A lysine projects from a helix of the target, an AHH domain-containing protein, into a cluster of light-chain side chains on the starting antibody Fv. Around it lies a mostly helical site rich in arginine and glutamate. All structures and binding outcomes here come from computation, and none is measured.

Target: MDAEGPEHHIATDKWTDATHSGGPWTPKFQRIFDRAGMSLNDPANKVRVKGHQGPHPQAYHERIYERLDEATKGCSSIQQCQKVLTAELQRLAKLLSTEGSSLNKLVTRSP

Starting Fv: VH: QVQLVQSGAEVKKPGSSVKVSCKASGYSFSYLLIHWVRQAPGQGLEWIGYIESEEGLIEYNQKFKDKATITADESTNTAYMELSSLRSEDTAVYYCARFLDLHDYWGQGTLVTVSS VL: DIQMTQSPSTLSASVGDRVTITCSASSSNLFLHWYQQKPGKAPKLLIYTVDDLKSGVPARFSGSGSGTEFTLTISSLQPDDFATYYCHQDLLSPSTFGQGTKVEVK

In silico complex, binder last:
């Protein structure tokens, strides 16, 4: 039996006020999602990863933020920002689901 | 400003190899993501493959998996592509690029000429 | 692999003409980009994600499409627009370019 596990946020919604893992991360992600008119609960921001182990380390949140920030930097309309944010979230979902990627290892705690 | 600067043109004999470099500068991020694209004389653009250094991922177009070897040196922000067993049909301009939807960055191209 | 077929392969046009180039993809749910390339130069992004105009690109360029069919339109061709145009997708591996459309002087 191979459970896919529950859905997890790519960009976290759980670090609004904490300094854990170099946070707070949720306000940083919220700023990006607001430019795109997207909720952190948007299906594009969710992924299932076999062997997922939370909570995620600081390195995970740093990498997610860096990639989402780069992908959306300079977008000007809500529609433009939504398309580029969604595209990058799809790429991140693929990376997170790819055994052996650095992001996959961070969320499965594999060596 | 992100810039991709490639190594200079090469003239090579059939059967030899060549290594093209692509140095990235001007960005604040900790990772290198570089695509390689070739364009034979008078022909269209063909994607060769890419490297993403932070994720440890290298992917190739199946057409080029036995021809090209893509590597990176993170300490110098430089990606490399080595072409082996060169043949005359490998004559092309080789570009490095970074694709990110609204952001595109291309190197100036490296002409590799294979002739006897 | 995604196949992307542009039409036409070559197009003869005059300054002031409306030019339309199509790209047909073998799979849906792609965000297509359009590039312009002049001889001896790297490709230049014109349109990203189907219909978003890159900053600094003249407003006479526009993109449209959905599903598997996409178009690039130049509303009034200018002398600077004689070039080769490529559609491109980078969402699915391998990344794929159309074969190109050369727009040349009639």
């Amino acid at each position: 039996m191979d459970a896919e596990g529950p859905e997890h946020h790519i960009a976290t919604d759980k670090w609004t006020d904490a300094t854990h893992s170099g946070g707070p991360w949720t306000p940083k992600f919220q700023r990006i999602f607001d430019r795109a008119g997207m909720s952190l609960n948007d299906p594009a921001n969710k992924v299932r990863v076999k062997g997922h182990q939370g909570p995620h380390p600081q390195a995970y949140h740093e990498r997610i933020y860096e990639r989402l920030d780069e992908a959306t930097k300079g977008c000007s309309s809500i529609q433009q920002c939504q398309k580029v944010l969604t595209a990058e979230l799809q790429r991140l979902a693929k990376l997170l689901s790819t055994e052996g990627s650095s992001l996959n290892k961070l969320v499965t705690r594999s060596p | 400003q992100v810039q991709l600067v490639q190594s200079g043109a090469e003239v090579k004999k059939p059967g030899s190899s060549v290594k093209v470099s692509c140095k990235a500068s001007g960005y604040s991020f900790s990772y290198l993501l570089i695509h390689w694209v070739r364009q034979a004389p008078g022909q269209g653009l063909e994607w060769i493959g890419y490297i993403e250094s932070e994720e440890g991922l290298i992917e190739y177009n199946q057409k080029f998996k036995d021809k090209a070897t893509i590597t990176a040196d993170e300490s110098t922000n430089t990606a490399y592509m080595e072409l082996s067993s060169l043949r005359s049909e490998d004559t092309a301009v080789y570009y490095c690029a970074r694709f990110l939807d609204l952001h595109d960055y291309w190197g100036q191209g490296t002409l590799v000429t294979v002739s006897s | 692999d995604i196949q992307m077929t542009q039409s036409p392969s070559t197009l003869s046009a005059s300054v002031g003409d409306r030019v339309t180039i199509t790209c047909s993809a073998s799979s849906s749910n792609l965000f297509l980009h359009w590039y312009q390339q002049k001889p001896g130069k790297a490709p230049k992004l014109l349109i990203y994600t189907v219909d978003d105009l890159k900053s600094g690109v003249p407003a006479r360029f526009s993109g449209s499409g959905s599903g598997t069919e996409f178009t690039l339109t130049i509303s009034s061709l200018q002398p600077d627009d004689f070039a080769t145009y490529y559609c491109h997708q980078d969402l699915l591996s391998p990344s794929t370019f159309g074969q190109g459309t050369k727009v040349e002087v009639k």

H: and L: mark the binder's heavy and light chains, and unprefixed residues belong to the target. Numbering is sequential along each chain, not by an antibody scheme.

The lysine is K83, which forms salt bridges with L:D51 and L:D52. Elsewhere, H:E54 pairs with R63 and H:D101 with R91, while H:E55 hydrogen-bonds to the backbone of S102 and L103. Each candidate is made from and compared with the reference, the best design so far, initially this Fv.

Candidate 1, H:E59→W/L:D52→S, is predicted to destabilize the complex greatly. In the reference, H:E59 in CDR-H2 has no consistent partner, while L:D52 in CDR-L2 rests against Q80 and pairs with K83. The edits remove negative charge and add a bulky ring, but the model cannot place the candidate reliably, so the cause stays open. Neither edit is kept.

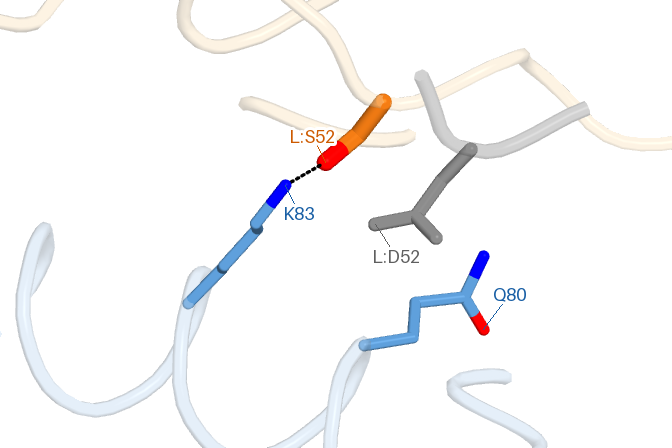
L:D52→S beside Q80 and K83, with the old side chain gray, the new one orange and target residues blue. Here and below, any dashes link polar atoms that lie close in one sampled model; a bond that most other predictions lack is treated as absent in the text.

With H:E54→Q/H:L100→H, candidate 2 seems far more loosely bound in the model and is dropped. No dependable pose emerges. Glutamine cannot supply the charge that H:E54 offers R63, and histidine puts a polar ring where H:L100 in CDR-H3 lies against E70. Either could matter.

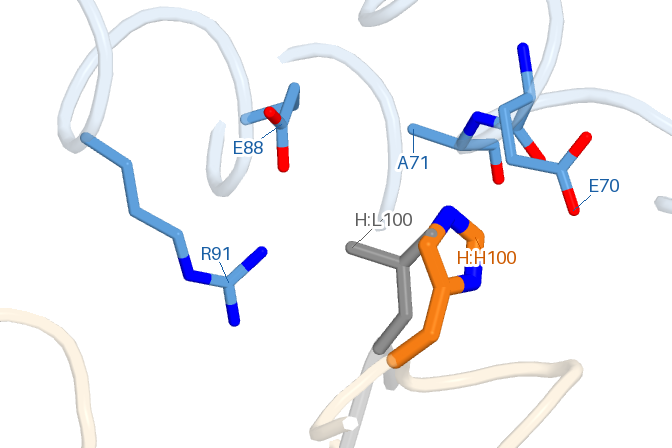
H:L100→H among target residues E70, A71, E88 and R91.

As for candidate 3, L:D51→Y/L:D52→Y, it is predicted to bind much worse, and the reference stands. Both original aspartates pair with K83, whereas the tyrosine contacts are uncertain. Replacing this compact acidic patch with large neutral rings plausibly costs attraction and crowds the lysine.

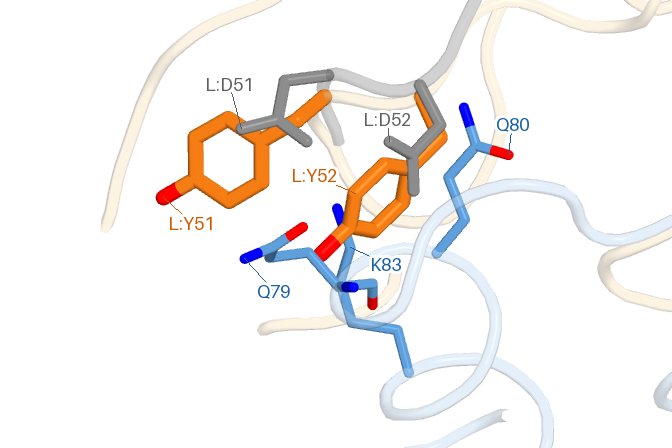
L:D51→Y/L:D52→Y laid onto the earlier design's pose, near Q79, Q80 and K83.

If the binder is edited by H:E59→V/L:D52→E, as in candidate 4, it is expected to bind about as strongly. H:V59, like the glutamate before it, makes no lasting contact. L:E52 keeps the K83 salt bridge and lies against both Q80 and K83, so a longer acid appears to fit. In CDR-H1, H:Y31 takes over packing against E70 from H:F29, and H:S30 stops hydrogen-bonding to E66. The reference is unchanged.

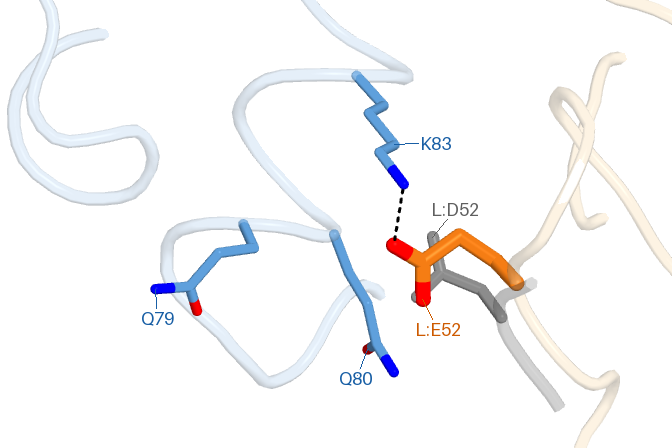
L:D52→E with target residues Q79, Q80 and K83.

The predicted outcome of H:E52→I/L:D52→Y, candidate 5, is a much less stable complex. H:E52 only grazes R67 in the reference, while L:D52 pairs with K83. Both edits put an uncharged, more hydrophobic group near a basic residue, a likely mismatch, though there is no trustworthy pose to confirm it. Both are discarded.

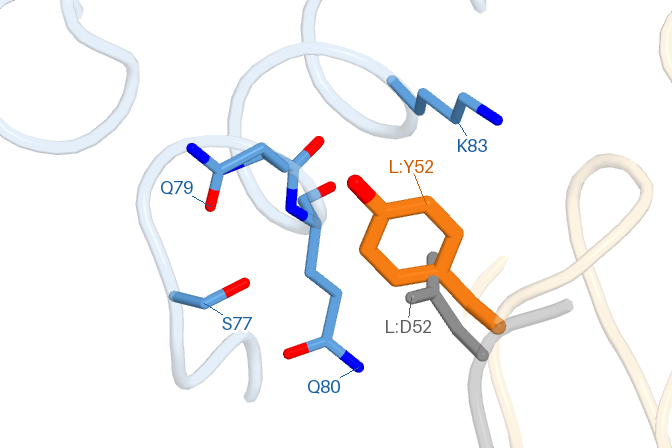
L:D52→Y near target residues S77, Q79, Q80 and K83.

With H:F29→D/H:L57→N, the modelled complex of candidate 6 seems far looser, and neither edit is retained. H:F29 originally lies across E66 and E70, and H:L57 meets L95. The new geometry is unresolved, but aspartate could repel those glutamates, and asparagine is a poor partner for leucine.

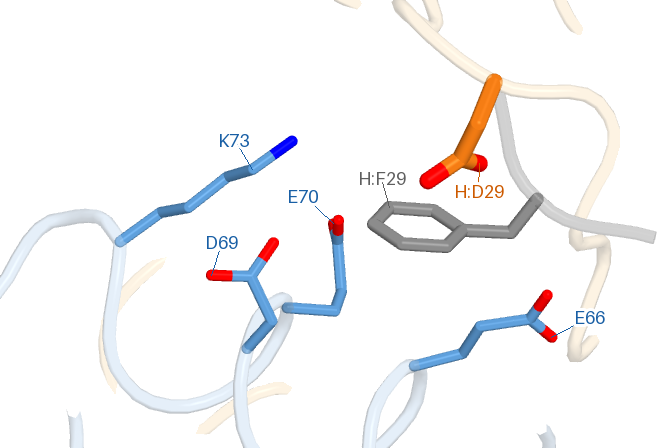
H:F29→D beside target residues E66, D69, E70 and K73.

For candidate 7, H:E54→S/L:Y48→L, the prediction is much worse binding, with no settled placement. Serine cannot reproduce the salt bridge to R63, and leucine lacks the hydroxyl of framework residue L:Y48, which touches and hydrogen-bonds to Q80. These possible costs cannot be separated. The starting Fv remains the reference.

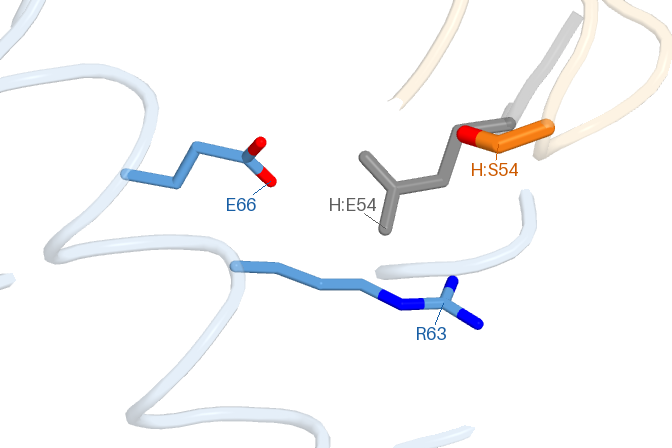
H:E54→S laid onto the earlier design's pose, near R63 and E66.

Edited by H:S30→T/H:E54→D, candidate 8 is expected to bind more strongly. H:T30 gives up the serine's hydrogen bonding to E66. The shorter H:D54 preserves the R63 salt bridge and adds a backbone hydrogen bond to S102, while H:E59 gains a salt bridge with K94. CDR-H2 may therefore sit better, although neither edit is tested alone. This becomes the reference.

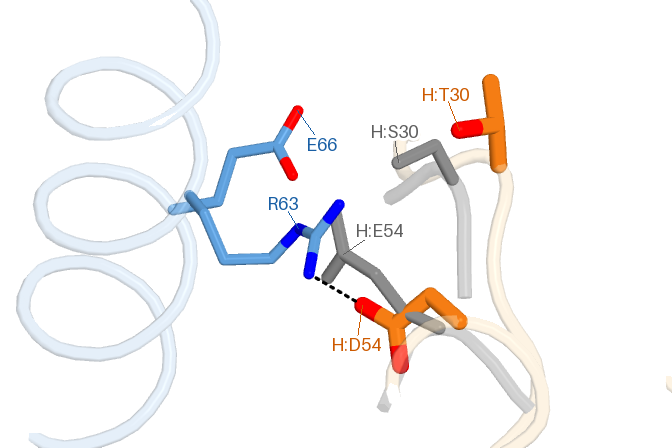
H:S30→T/H:E54→D with target residues R63 and E66.

Candidate 9, H:L100→Q/H:L102→V, is computed to destabilize the complex and is set aside. H:Q100 trades packing against E70 for a hydrogen bond to E88. H:V102 reaches only G74, where leucine covers T72, C75 and V84. H:H103 gains a bond to the E70 backbone, but E70 loses its polar links to H:Y31 and H:R98, and H:E59 parts from K94. The gains apparently fail to cover the losses.

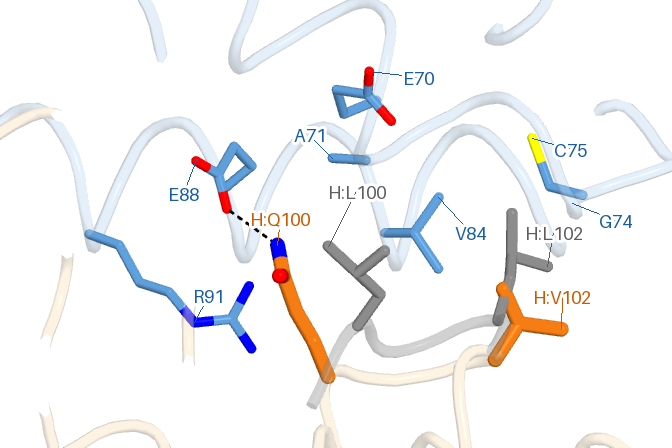
H:L100→Q/H:L102→V among E70, G74, C75, V84 and E88.

With H:D101→E/H:L102→P, candidate 10 seems much more loosely bound in the prediction. Both original residues touch V84, and H:D101 pairs with R91. A longer acid could misalign that pair, or proline could distort CDR-H3, but without a reliable structure these remain guesses. The reference holds.

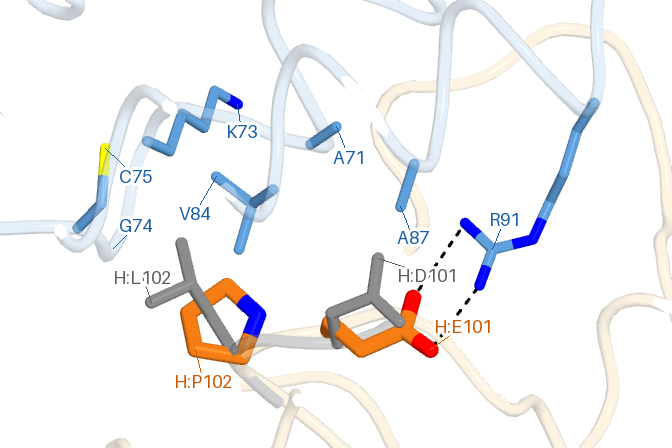
H:D101→E/H:L102→P near G74, C75, V84 and R91.

As for H:S28→T/H:L57→V, candidate 11 is predicted to bind better. Neither serine nor threonine at H:28 engages the target consistently, and H:V57 touches S101 just as leucine does in the current reference. L:L91 loses its contact with R91. The contacts do not explain the gain. Both edits carry forward into a new reference.

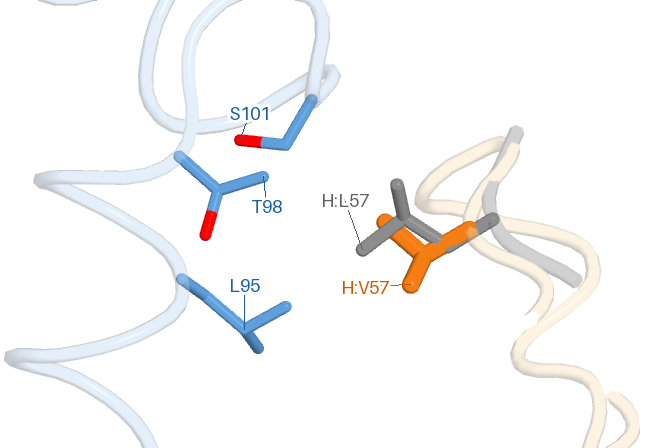
H:L57→V beside target residues L95, T98 and S101.

If the reference is edited by L:N29→I/L:D52→S, giving candidate 12, it is expected to bind more strongly. L:29 in CDR-L1 has no regular contact before or after. L:S52 gives up the K83 salt bridge and merely brushes Q80, L:T49 loses its backbone hydrogen bond to K83, and L:L91 regains R91. The source of the benefit is unclear, but the acid at L:52 appears dispensable with L:D51 present. Candidate 1 shares this serine, which casts suspicion on its H:E59→W edit, although the backgrounds differ. Candidate 12 becomes the reference.

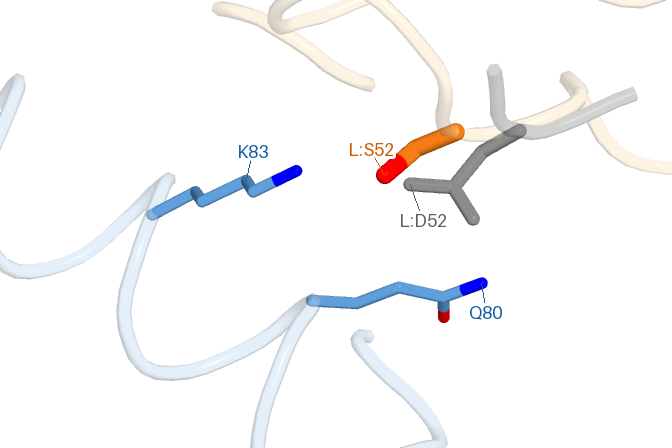
L:D52→S with target residues Q80 and K83.

The computed outcome of H:Y31→W/H:L100→W, candidate 13, is severe destabilization. H:W31 still lies against R67, and H:W100 adds R67 to the leucine's partners, E70 and A71. However, the salt bridge that H:D54 now makes with R67 disappears, as does the H:H103 bond to the K73 backbone. The larger rings may crowd out these polar interactions. Neither is kept.

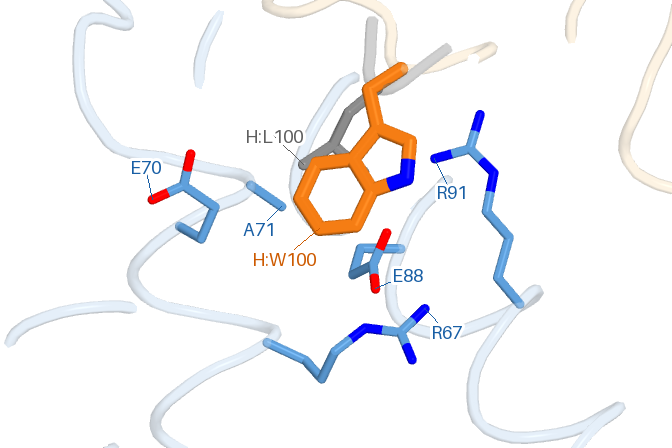
H:L100→W among R67, E70, A71, E88 and R91.

With H:Y27→L/H:E55→L, the modelled complex of candidate 14 seems looser, so the reference stays. H:27 has no stable contact in either form. H:E55 pairs with R63, touches L95 and hydrogen-bonds to the S102 and L103 backbone, whereas leucine retains only packing against R63 and S102 and a backbone bond to S102. H:E52 picks up R63, and H:Y31 and H:L33 add packing, but H:D54 loses its links to R67 and S102. The missing carboxylate is the likelier cause, since it serves both an arginine and a target loop.

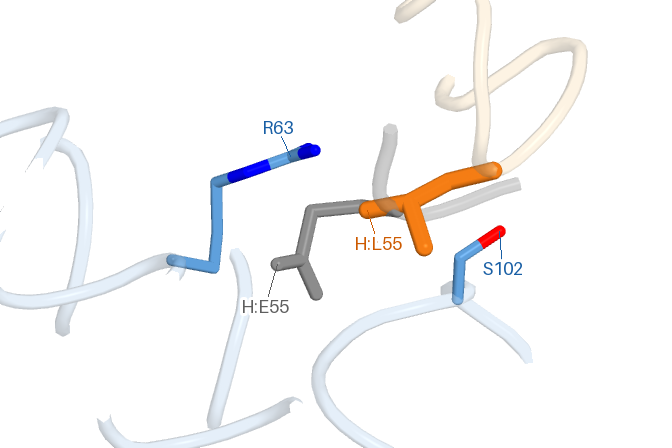
H:E55→L near R63 and S102, with the old binder laid onto the new pose.

For candidate 15, H:Y31→N/L:D51→W, predicted binding is far worse. Asparagine scarcely reaches R67, on which the tyrosine rests. L:W51 touches Q79 and K83 but cannot form the aspartate's salt bridge, leaving K83 without an acidic partner. H:D54 also loses R67, and H:H103 its bond to the E70 backbone. Either edit could contribute, and both are dropped.

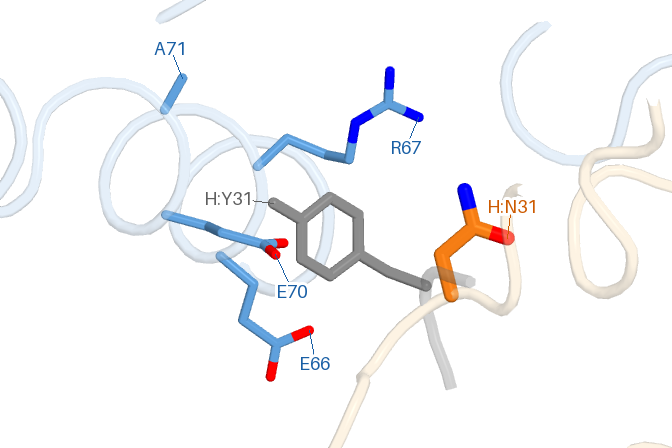
H:Y31→N beside E66, R67, E70 and A71.

Edited by H:E55→T/L:T49→K, candidate 16 is expected to bind much less strongly and is not adopted. Its pose is uncertain. Threonine is neutral and probably too short to link R63 with the S102 loop as H:E55 does. Meanwhile, L:T49 touches K83, so a lysine there could bring like charges together.

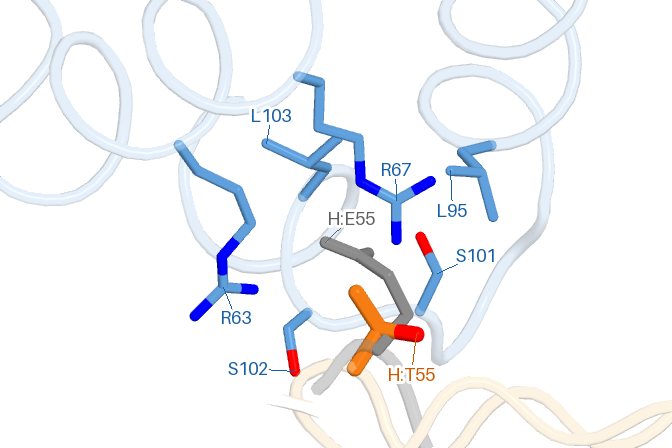
H:E55→T laid onto the earlier design's pose, near R63, L95, S102 and L103.

Candidate 17, H:V57→Q/L:T49→W, is predicted to destabilize the complex sharply. H:Q57 keeps the S101 contact, and L:W49 extends from K83 to A87. Yet L:F31 loses K83, L:L91 loses A87, and the salt bridge between L:D90 and R91 breaks. This suggests that tryptophan displaces its light-chain neighbours, though a cost from glutamine cannot be excluded. The reference stands.

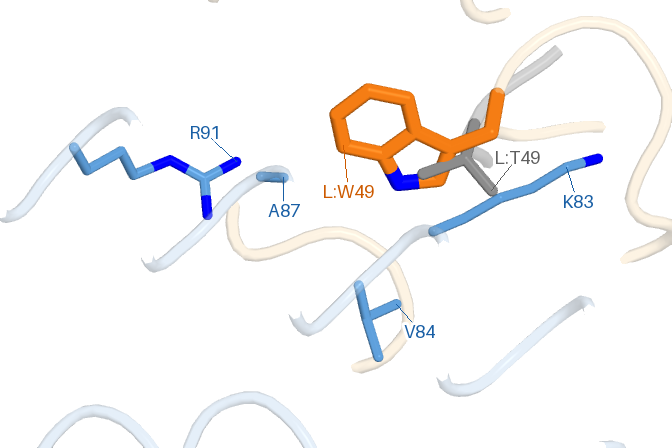
L:T49→W among K83, V84, A87 and R91.

The best design overall is candidate 12, carrying H:S28→T/H:S30→T/H:E54→D/H:L57→V/L:N29→I/L:D52→S. It is predicted to bind far better than the starting Fv, and its interface is modelled with confidence.

Final Fv: VH: QVQLVQSGAEVKKPGSSVKVSCKASGYTFTYLLIHWVRQAPGQGLEWIGYIESDEGVIEYNQKFKDKATITADESTNTAYMELSSLRSEDTAVYYCARFLDLHDYWGQGTLVTVSS VL: DIQMTQSPSTLSASVGDRVTITCSASSSILFLHWYQQKPGKAPKLLIYTVDSLKSGVPARFSGSGSGTEFTLTISSLQPDDFATYYCHQDLLSPSTFGQGTKVEVK

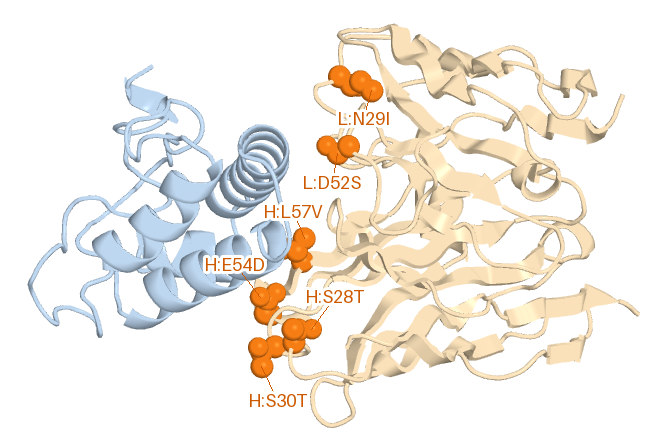
The whole final complex, with the target pale blue, the binder pale orange and side chains that differ from the start as orange spheres.

The predictions favor a binder that meets this target's basic side chains with acids. In CDR-H2, H:E52 and H:D54 face R67, H:E59 faces K94, and H:E55 joins R63 to the backbone of S102 and L103. H:D101 and L:D90 share R91, and L:D51 holds K83. L:52 can be a small, neutral serine.

Between these charges, the favored packing comes from tyrosine at H:31 against R67, a compact valine at H:57 against S101, and leucines at H:100 and H:102 along the stretch from E70 to G74, where H:H103 bonds to the backbone. L:F31, L:Y48, a small L:T49 and L:L91 cover the helix from K83 to R91.

Because every edit is tested in a pair, single-position rules are inferences. With that limit, the predictions favor keeping the charge at H:54, H:55 and L:51, and avoiding an acid near E66 and E70, a lysine beside K83, or proline at H:102. They also weigh against large rings at H:100, L:49, L:51 and L:52, where any added packing can come at the expense of salt bridges.